# Designing a minibinder for a PqqD family protein

Our target is a PqqD family protein from Mycobacteriaceae, or possibly one domain of it.

Here is its sequence: MTDDLQGIDPLDDHDYLVRATLDDEVVTIRVHAAPEIVLDIAGEQADELSVVAATLDYLGKRQRFDELPGQLDLDDVACAYDGYIRDMRRQFATHEA

And here is our starting design, a minibinder of 73 residues: SKKEKLELKKKFIKQVLKEAGVPSMALVSKASKAFDEVANEVKSFEVIPLRGELKAIFYLKSGSSKTYFIPIN

Predicted complex (target, then binder):
Amino acid sequence: MTDDLQGIDPLDDHDYLVRATLDDEVVTIRVHAAPEIVLDIAGEQADELSVVAATLDYLGKRQRFDELPGQLDLDDVACAYDGYIRDMRRQFATHEA
Amino acid sequence: SKKEKLELKKKFIKQVLKEAGVPSMALVSKASKAFDEVANEVKSFEVIPLRGELKAIFYLKSGSSKTYFIPIN
Repeated sequence: MTDDLQGIDPLDDHDYLVRATLDDEVVTIRVHAAPEIVLDIAGEQADELSVVAATLDYLGKRQRFDELPGQLDLDDVACAYDGYIRDMRRQFATHEA
Repeated sequence: SKKEKLELKKKFIKQVLKEAGVPSMALVSKASKAFDEVANEVKSFEVIPLRGELKAIFYLKSGSSKTYFIPIN
């Protein structure tokens, strides 16, 4: 039973359409990558799409993709999970070394 | 004031999750939308668990209040 990201398509205004597979079904989630959150996690040179992908991987370890809302804001993730920003920062910091 | 609104929102979201007893980004999203509608006017809140939902009462700077019912599922 493995949740896999199928693809992430950029939309307008920092929105991304994420497609993922759950038990042979495709789940679609619209993610708003609030620029303040992306900057806080990965700095000014960050790839916003990479932050979105990492966030979905973070949430996939904590709940099923079909339990996520159809529209997801990264700032809501930060409100819900106290460790989210810290864990993401650690993940993106290892790429600088 | 922007920092104060964010801190109040964070307290509200944490209380919602505590009263629901189940972590859910779907619940967080619904609660966040309700808060955002009153974010510029709210000074305090109550969260009251009911059967299958939460009653969120926002107390506004005007002295009035605004109530939302947030499904837990």

The target site runs from Leu59 to Asp82, taking in helices, loops and a short strand, and mixes nonpolar side chains with acidic ones. From the binder's first helix, Ile13 and Leu17 rest against target Cys79 and Ala80, while Lys14 pairs with Asp82. After a loop, the binder's second helix presents Met25, Val28, Ser29 and Ser32.

Every structure and outcome I describe is computed rather than measured, with each effect judged at the interface of a predicted complex. We compare each variant with the current lead, initially the starting design, and all substitutions are in the binder.

## The loop and the start of the second helix

We begin with Ser24→Tyr and Met25→Tyr. Owing to this pair, the predicted complex weakens greatly. In the current lead, Ser24 only grazes target Gln63, but Met25 nestles among target Gln63, Leu68, Pro69, Leu72, Asp76, Val77 and Tyr81. With the tyrosines, the binder has no reliable placement. That largely nonpolar pocket may suit a flexible chain better than a rigid ring, though we cannot separate the substitutions.

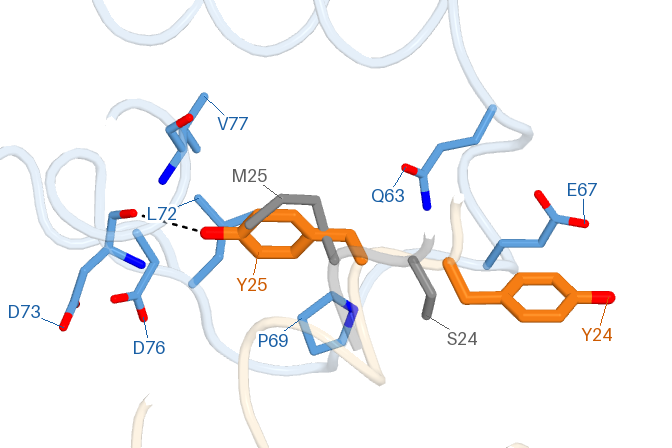
Ser24→Tyr and Met25→Tyr near target Gln63, Pro69, Leu72 and Asp76, with old side chains gray, new ones orange and target residues blue. Throughout, dashed lines are the polar contacts of just the one model drawn; some don't hold up in repeat predictions, and the text doesn't count them.

Pro23→Arg, in the loop, strengthens predicted binding to the target. The proline has no lasting contact, whereas arginine lies against target Tyr81 and hydrogen bonds to the backbone of Ala80. Binder Met25 also picks up Ala80. The longer side chain plausibly helps by reaching surface that proline leaves unused. This variant becomes the current lead.

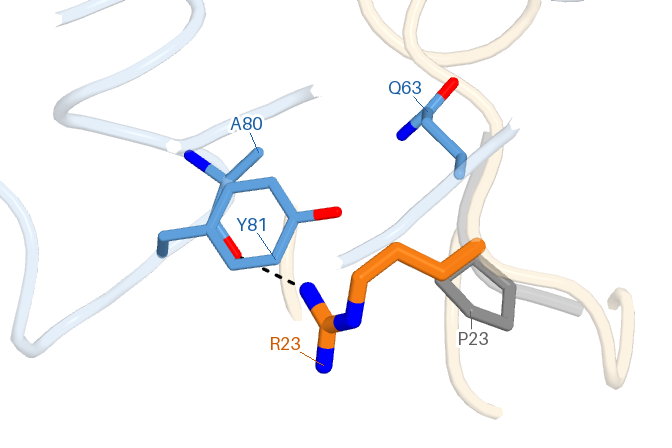
Pro23→Arg beside target Gln63, Ala80 and Tyr81.

Should we make Met25→Thr, recognition of the target is expected to deteriorate sharply. Methionine fills its pocket while its backbone hydrogen bonds to target Gln63; with threonine, no convincing complex emerges. Here the substitution stands alone, so position 25 itself matters. My inference is that threonine, short, branched and polar, cannot reach the nonpolar surfaces that methionine covers.

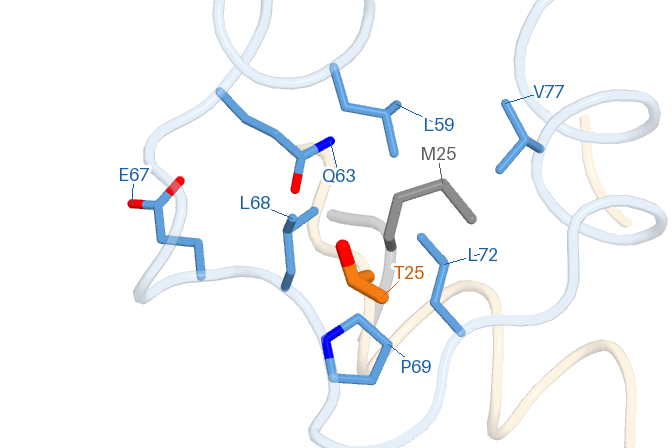
Met25→Thr laid onto the earlier design's pose, among target Leu59, Gln63, Leu68 and Leu72.

## The face of the first helix

If I had to sum up the prediction for Lys9→Arg with Lys10→Ala in a word, it'd be worse. Both lysines lean on target Cys79. Arg9 trades that contact for a salt bridge with target Asp76, Ala10 hardly reaches Cys79, and binder Ala26 slips away from target Pro69. A lysine's hydrocarbon stem is useful packing material, and losing it may outweigh the new charge pair, but neither substitution is tested alone.

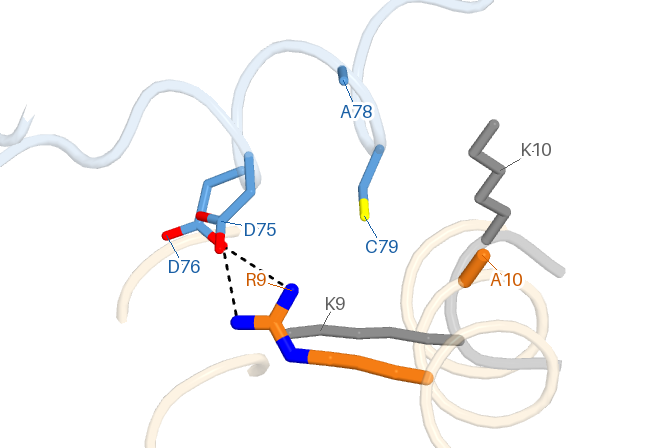
Lys9→Arg and Lys10→Ala with target Asp75, Asp76, Ala78 and Cys79.

The likely effect of Leu17→Ile is that modelled binding gets stronger. Either side chain sits against target Ala80, so the local contact does not explain the gain. Elsewhere, binder Lys9 gains a salt bridge with target Asp76, while binder Ala26 loosens from Pro69. Branching nearer the backbone may subtly reseat the helix. We carry Ile17 forward alongside Arg23.

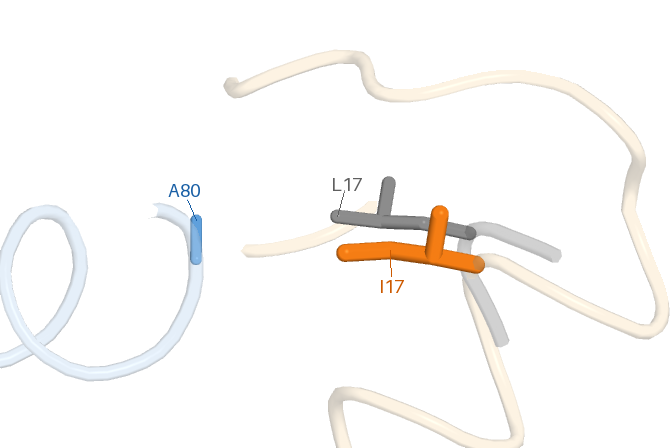
Leu17→Ile next to target Ala80.

## The pocket and its rim

Owing to Ala26→Tyr, the complex is predicted to weaken. The alanine, in the second helix, just brushes target Glu67 and Pro69. Tyrosine settles against Pro69, but neighbouring Met25 loses touch with target Tyr81. Perhaps extra bulk at the rim disturbs how the helix sits over the pocket.

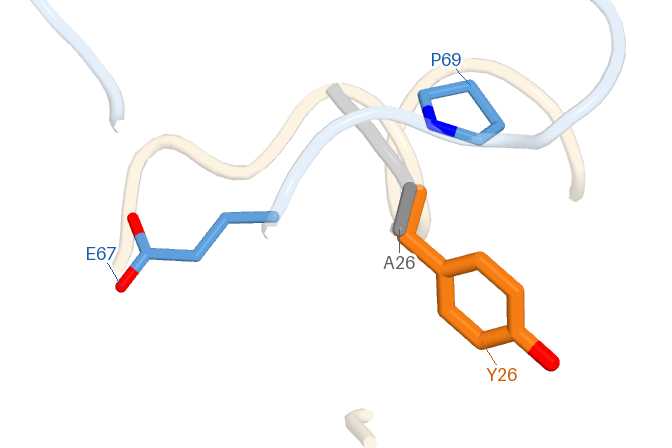
Ala26→Tyr beside target Glu67 and Pro69.

Combining Leu6→Lys, Met25→Lys and Ala26→Ser greatly weakens computed binding. In the current lead, Leu6 has no regular partner and Ala26 is marginal, while Met25 now reaches target Leu59 as well. The variant cannot be placed with any certainty. Lysine is long and flexible like methionine, but burying its charge among leucines should be costly. I suspect that substitution most, although the others may contribute.

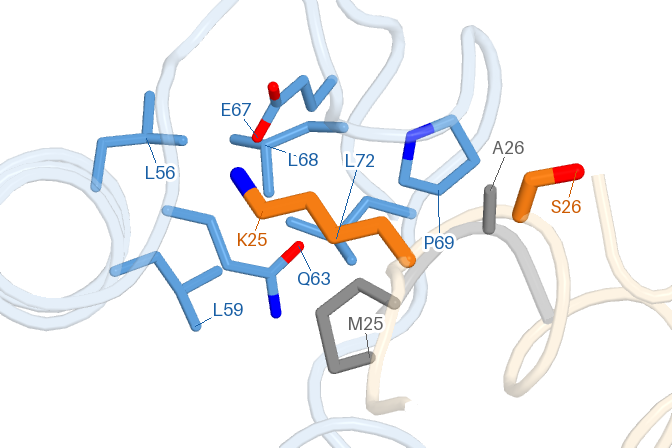
Met25→Lys and Ala26→Ser superimposed on the earlier design's pose, with target Leu59, Gln63, Leu68, Pro69 and Leu72.

Should we make Ser24→Thr, predicted recognition will deteriorate. Serine and threonine both merely skim target Gln63, so the contacts offer no explanation. One possibility is that threonine's branch favors a different shape for the binder's loop.

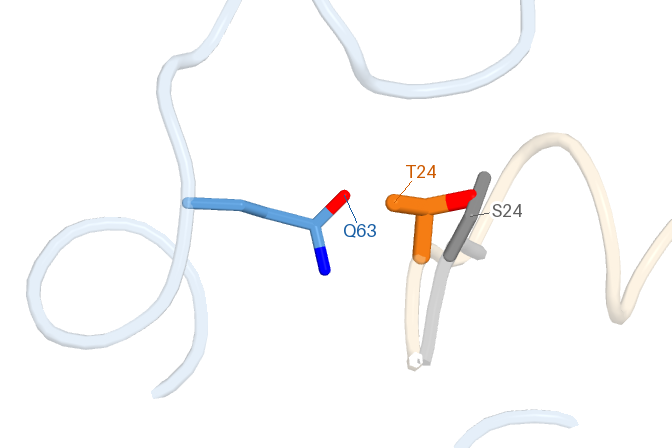
Ser24→Thr near target Gln63.

If I had to sum up Lys10→Met with Ser24→Gly, the computed verdict would be far worse. Beforehand, Lys10 lies along target Cys79 and Ser24 scarcely meets Gln63; afterwards, there is no trustworthy arrangement to inspect. Methionine removes a positive charge near an acidic surface, and glycine may slacken the loop. Either or both could be responsible.

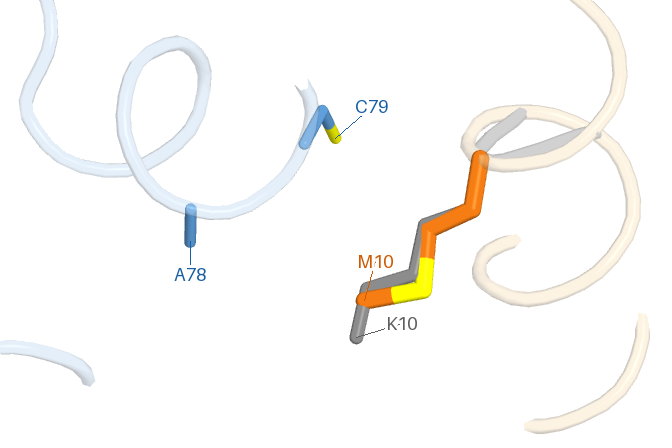
Lys10→Met laid onto the earlier design's pose, beside target Ala78 and Cys79.

The likely effect of Met25→His is that predicted binding gets much weaker. Where methionine threads between target Leu59, Leu68, Leu72 and Val77, histidine leaves the binder's position unresolved. A stiff, polar ring appears to serve no better than threonine, which again suggests a need for a pliable, nonpolar side chain.

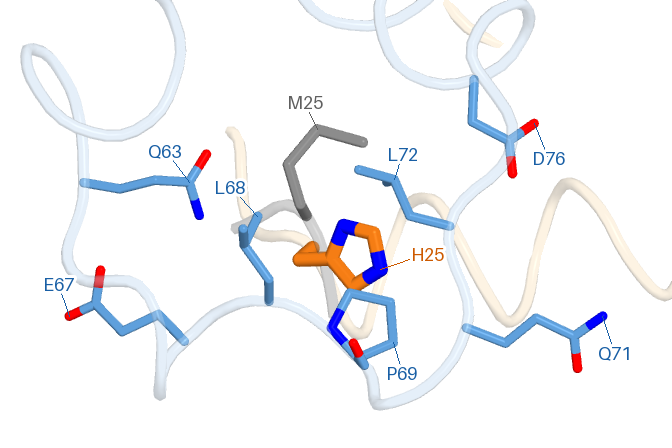
Met25→His among target Gln63, Leu68, Pro69, Leu72 and Asp76.

Owing to Ala26→Glu, the modelled complex weakens. Like tyrosine, glutamate turns a glancing contact with target Pro69 into real packing, without benefit. Repulsion from target Glu67 might contribute, but it cannot explain the tyrosine result. The simpler inference covering both is that this position prefers something small.

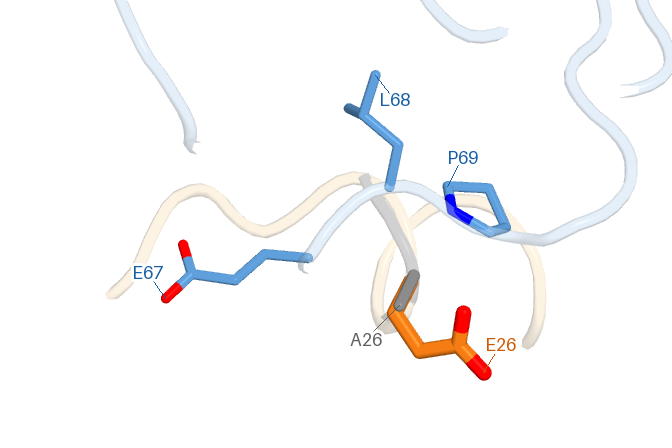
Ala26→Glu with target Glu67, Leu68 and Pro69.

Together, Met25→Gly, Ala26→Pro and Ser32→Gln severely weaken predicted binding. The current lead has Met25 in the pocket, Ala26 at the rim and Ser32 hydrogen bonded to target Asp76; the variant finds no dependable fit. Glycine would leave the pocket empty, and proline may distort the local backbone. We cannot tell what Gln32 would do alone, and the current lead stays as it is.

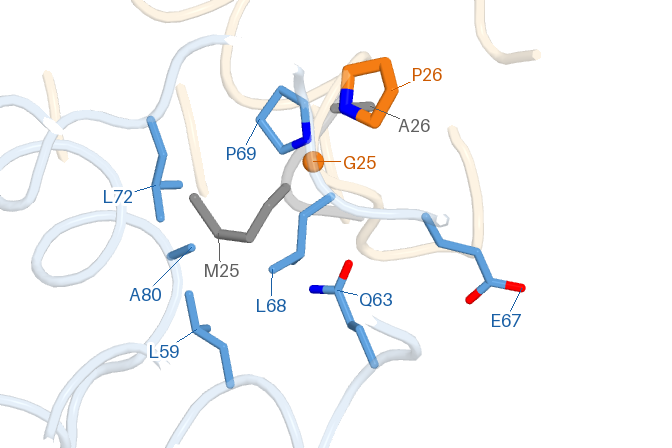
Met25→Gly and Ala26→Pro overlaid on the earlier design's pose, near target Leu59, Leu68, Pro69 and Leu72.

## Along the target helix and its charged flanks

Should we pair Leu6→Phe with Lys14→Gln, recognition is predicted to improve. Phe6 reaches target Cys79, where leucine has no consistent contact. Gln14 gives up the salt bridge to target Asp82 and hydrogen bonds to the backbone of Cys79 and Ala80, while binder Lys10 takes over Asp82. An amide is a plausible partner for exposed backbone at the end of a helix. We cannot divide the credit, and both substitutions enter the current lead.

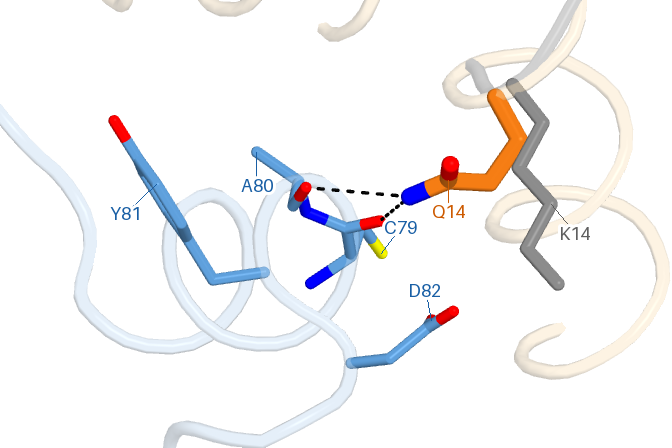
Lys14→Gln with target Cys79, Ala80, Tyr81 and Asp82.

My one word for the predicted effect of Lys18→Phe would be neutral. Neither side chain engages the target persistently from this spot on the first helix, which probably explains why such different chemistry matters so little. We keep Lys18.

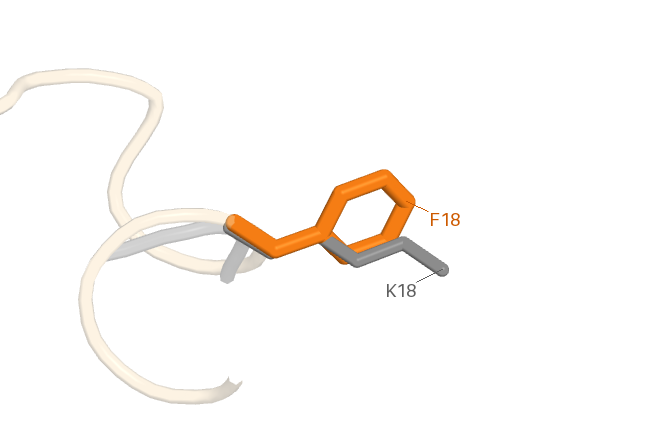
Lys18→Phe, with no target residue close enough to be drawn.

The expected effect of Arg23→Asp, Lys30→Arg and Asp36→Lys is that binding gets stronger. Position 23 loses its hydrogen bonds to target Gln63 and Ala80, but the aspartate forms a salt bridge with target Arg62, stays against Tyr81 and adds a backbone hydrogen bond to it. Position 30 remains out of steady contact. Position 36, previously unengaged, now pairs with target Asp73. Binder Lys9 also gains a salt bridge to target Asp75, and binder Ile13 reaches Ala80.

Each charge reversal faces an opposite charge on the target, which is a reasonable explanation, although neither is isolated. All three substitutions go forward.

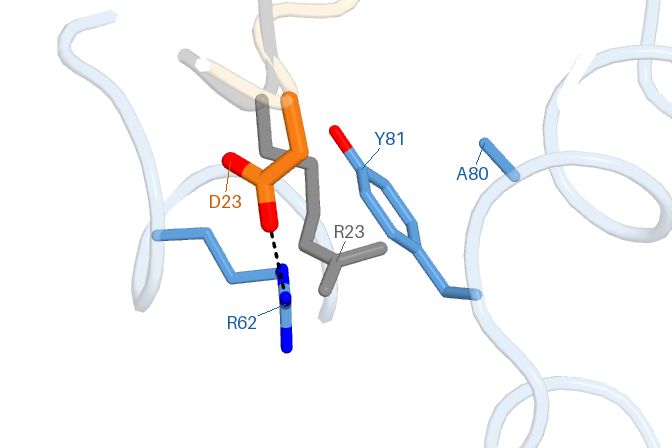
Arg23→Asp beside target Arg62, Ala80 and Tyr81.

With Lys9→Ile, Lys10→Arg and Asp23→Leu, the predicted complex stays about as strong as before. Ile9 forfeits the salt bridges to target Asp75 and Asp76 and only grazes Cys79, while Arg10 preserves lysine's contacts with Cys79 and Asp82. Leu23 loses the pairing with target Arg62 and the hydrogen bond to Tyr81, but rests on Ala80 and Tyr81. Meanwhile binder Met25 loses target Leu59, and binder Lys36 picks up Asp75 and Asp76. The gains seem to offset the losses, and we retain the current lead.

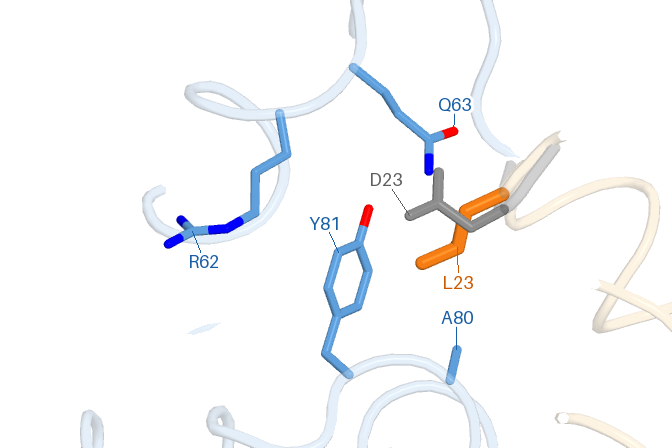
Asp23→Leu with target Arg62, Gln63, Ala80 and Tyr81.

## The whole interface

The best design in this series carries Leu6→Phe, Lys14→Gln, Leu17→Ile, Pro23→Asp, Lys30→Arg and Asp36→Lys. In the predictions it ranks far above the start, and its interface is modelled with confidence.

Its sequence is: SKKEKFELKKKFIQQVIKEAGVDSMALVSRASKAFKEVANEVKSFEVIPLRGELKAIFYLKSGSSKTYFIPIN

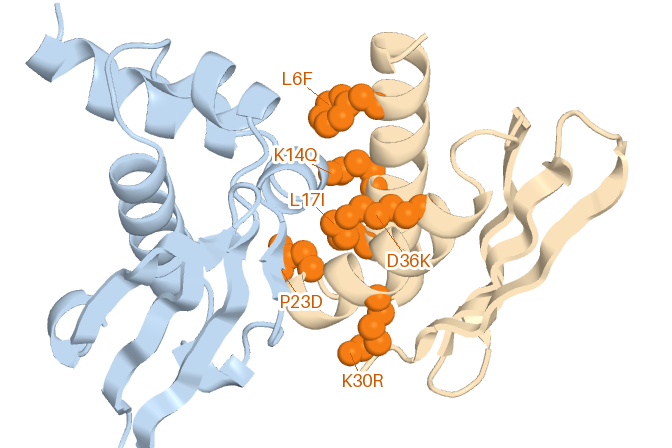
The final complex, with the target pale blue, the binder pale orange and side chains that differ from the start as orange spheres.

So what does this target want? Above all, the predictions favor methionine at binder position 25, reaching into the pocket lined by target Leu59, Leu68, Leu72 and Val77. Beside it, they favor keeping the small Ser24 and Ala26. Further along, binder Val28 supplies packing and Ser29 and Ser32 supply hydrogen bonds, though none is tested alone.

Against target Cys79 and Ala80, the favored first helix offers nonpolar surface from Phe6, Ile13, Ile17 and the stems of Lys9 and Lys10, with Gln14 bonding to the target backbone. Of these, only the preference for isoleucine over leucine at 17 rests on a single substitution.

Around the edges, the predictions favor positive side chains at binder positions 9, 10 and 36, facing target Asp73, Asp75, Asp76 and Asp82, with some freedom in which residue pairs with which. Position 23 does well with a side chain that reaches target Tyr81, and arginine, aspartate and leucine each serve in their own settings.

What the predictions disfavor is a short, charged or ring-bearing replacement for Met25, extra bulk at 24 or 26 and, more tentatively, losing the long, positive side chain at 10.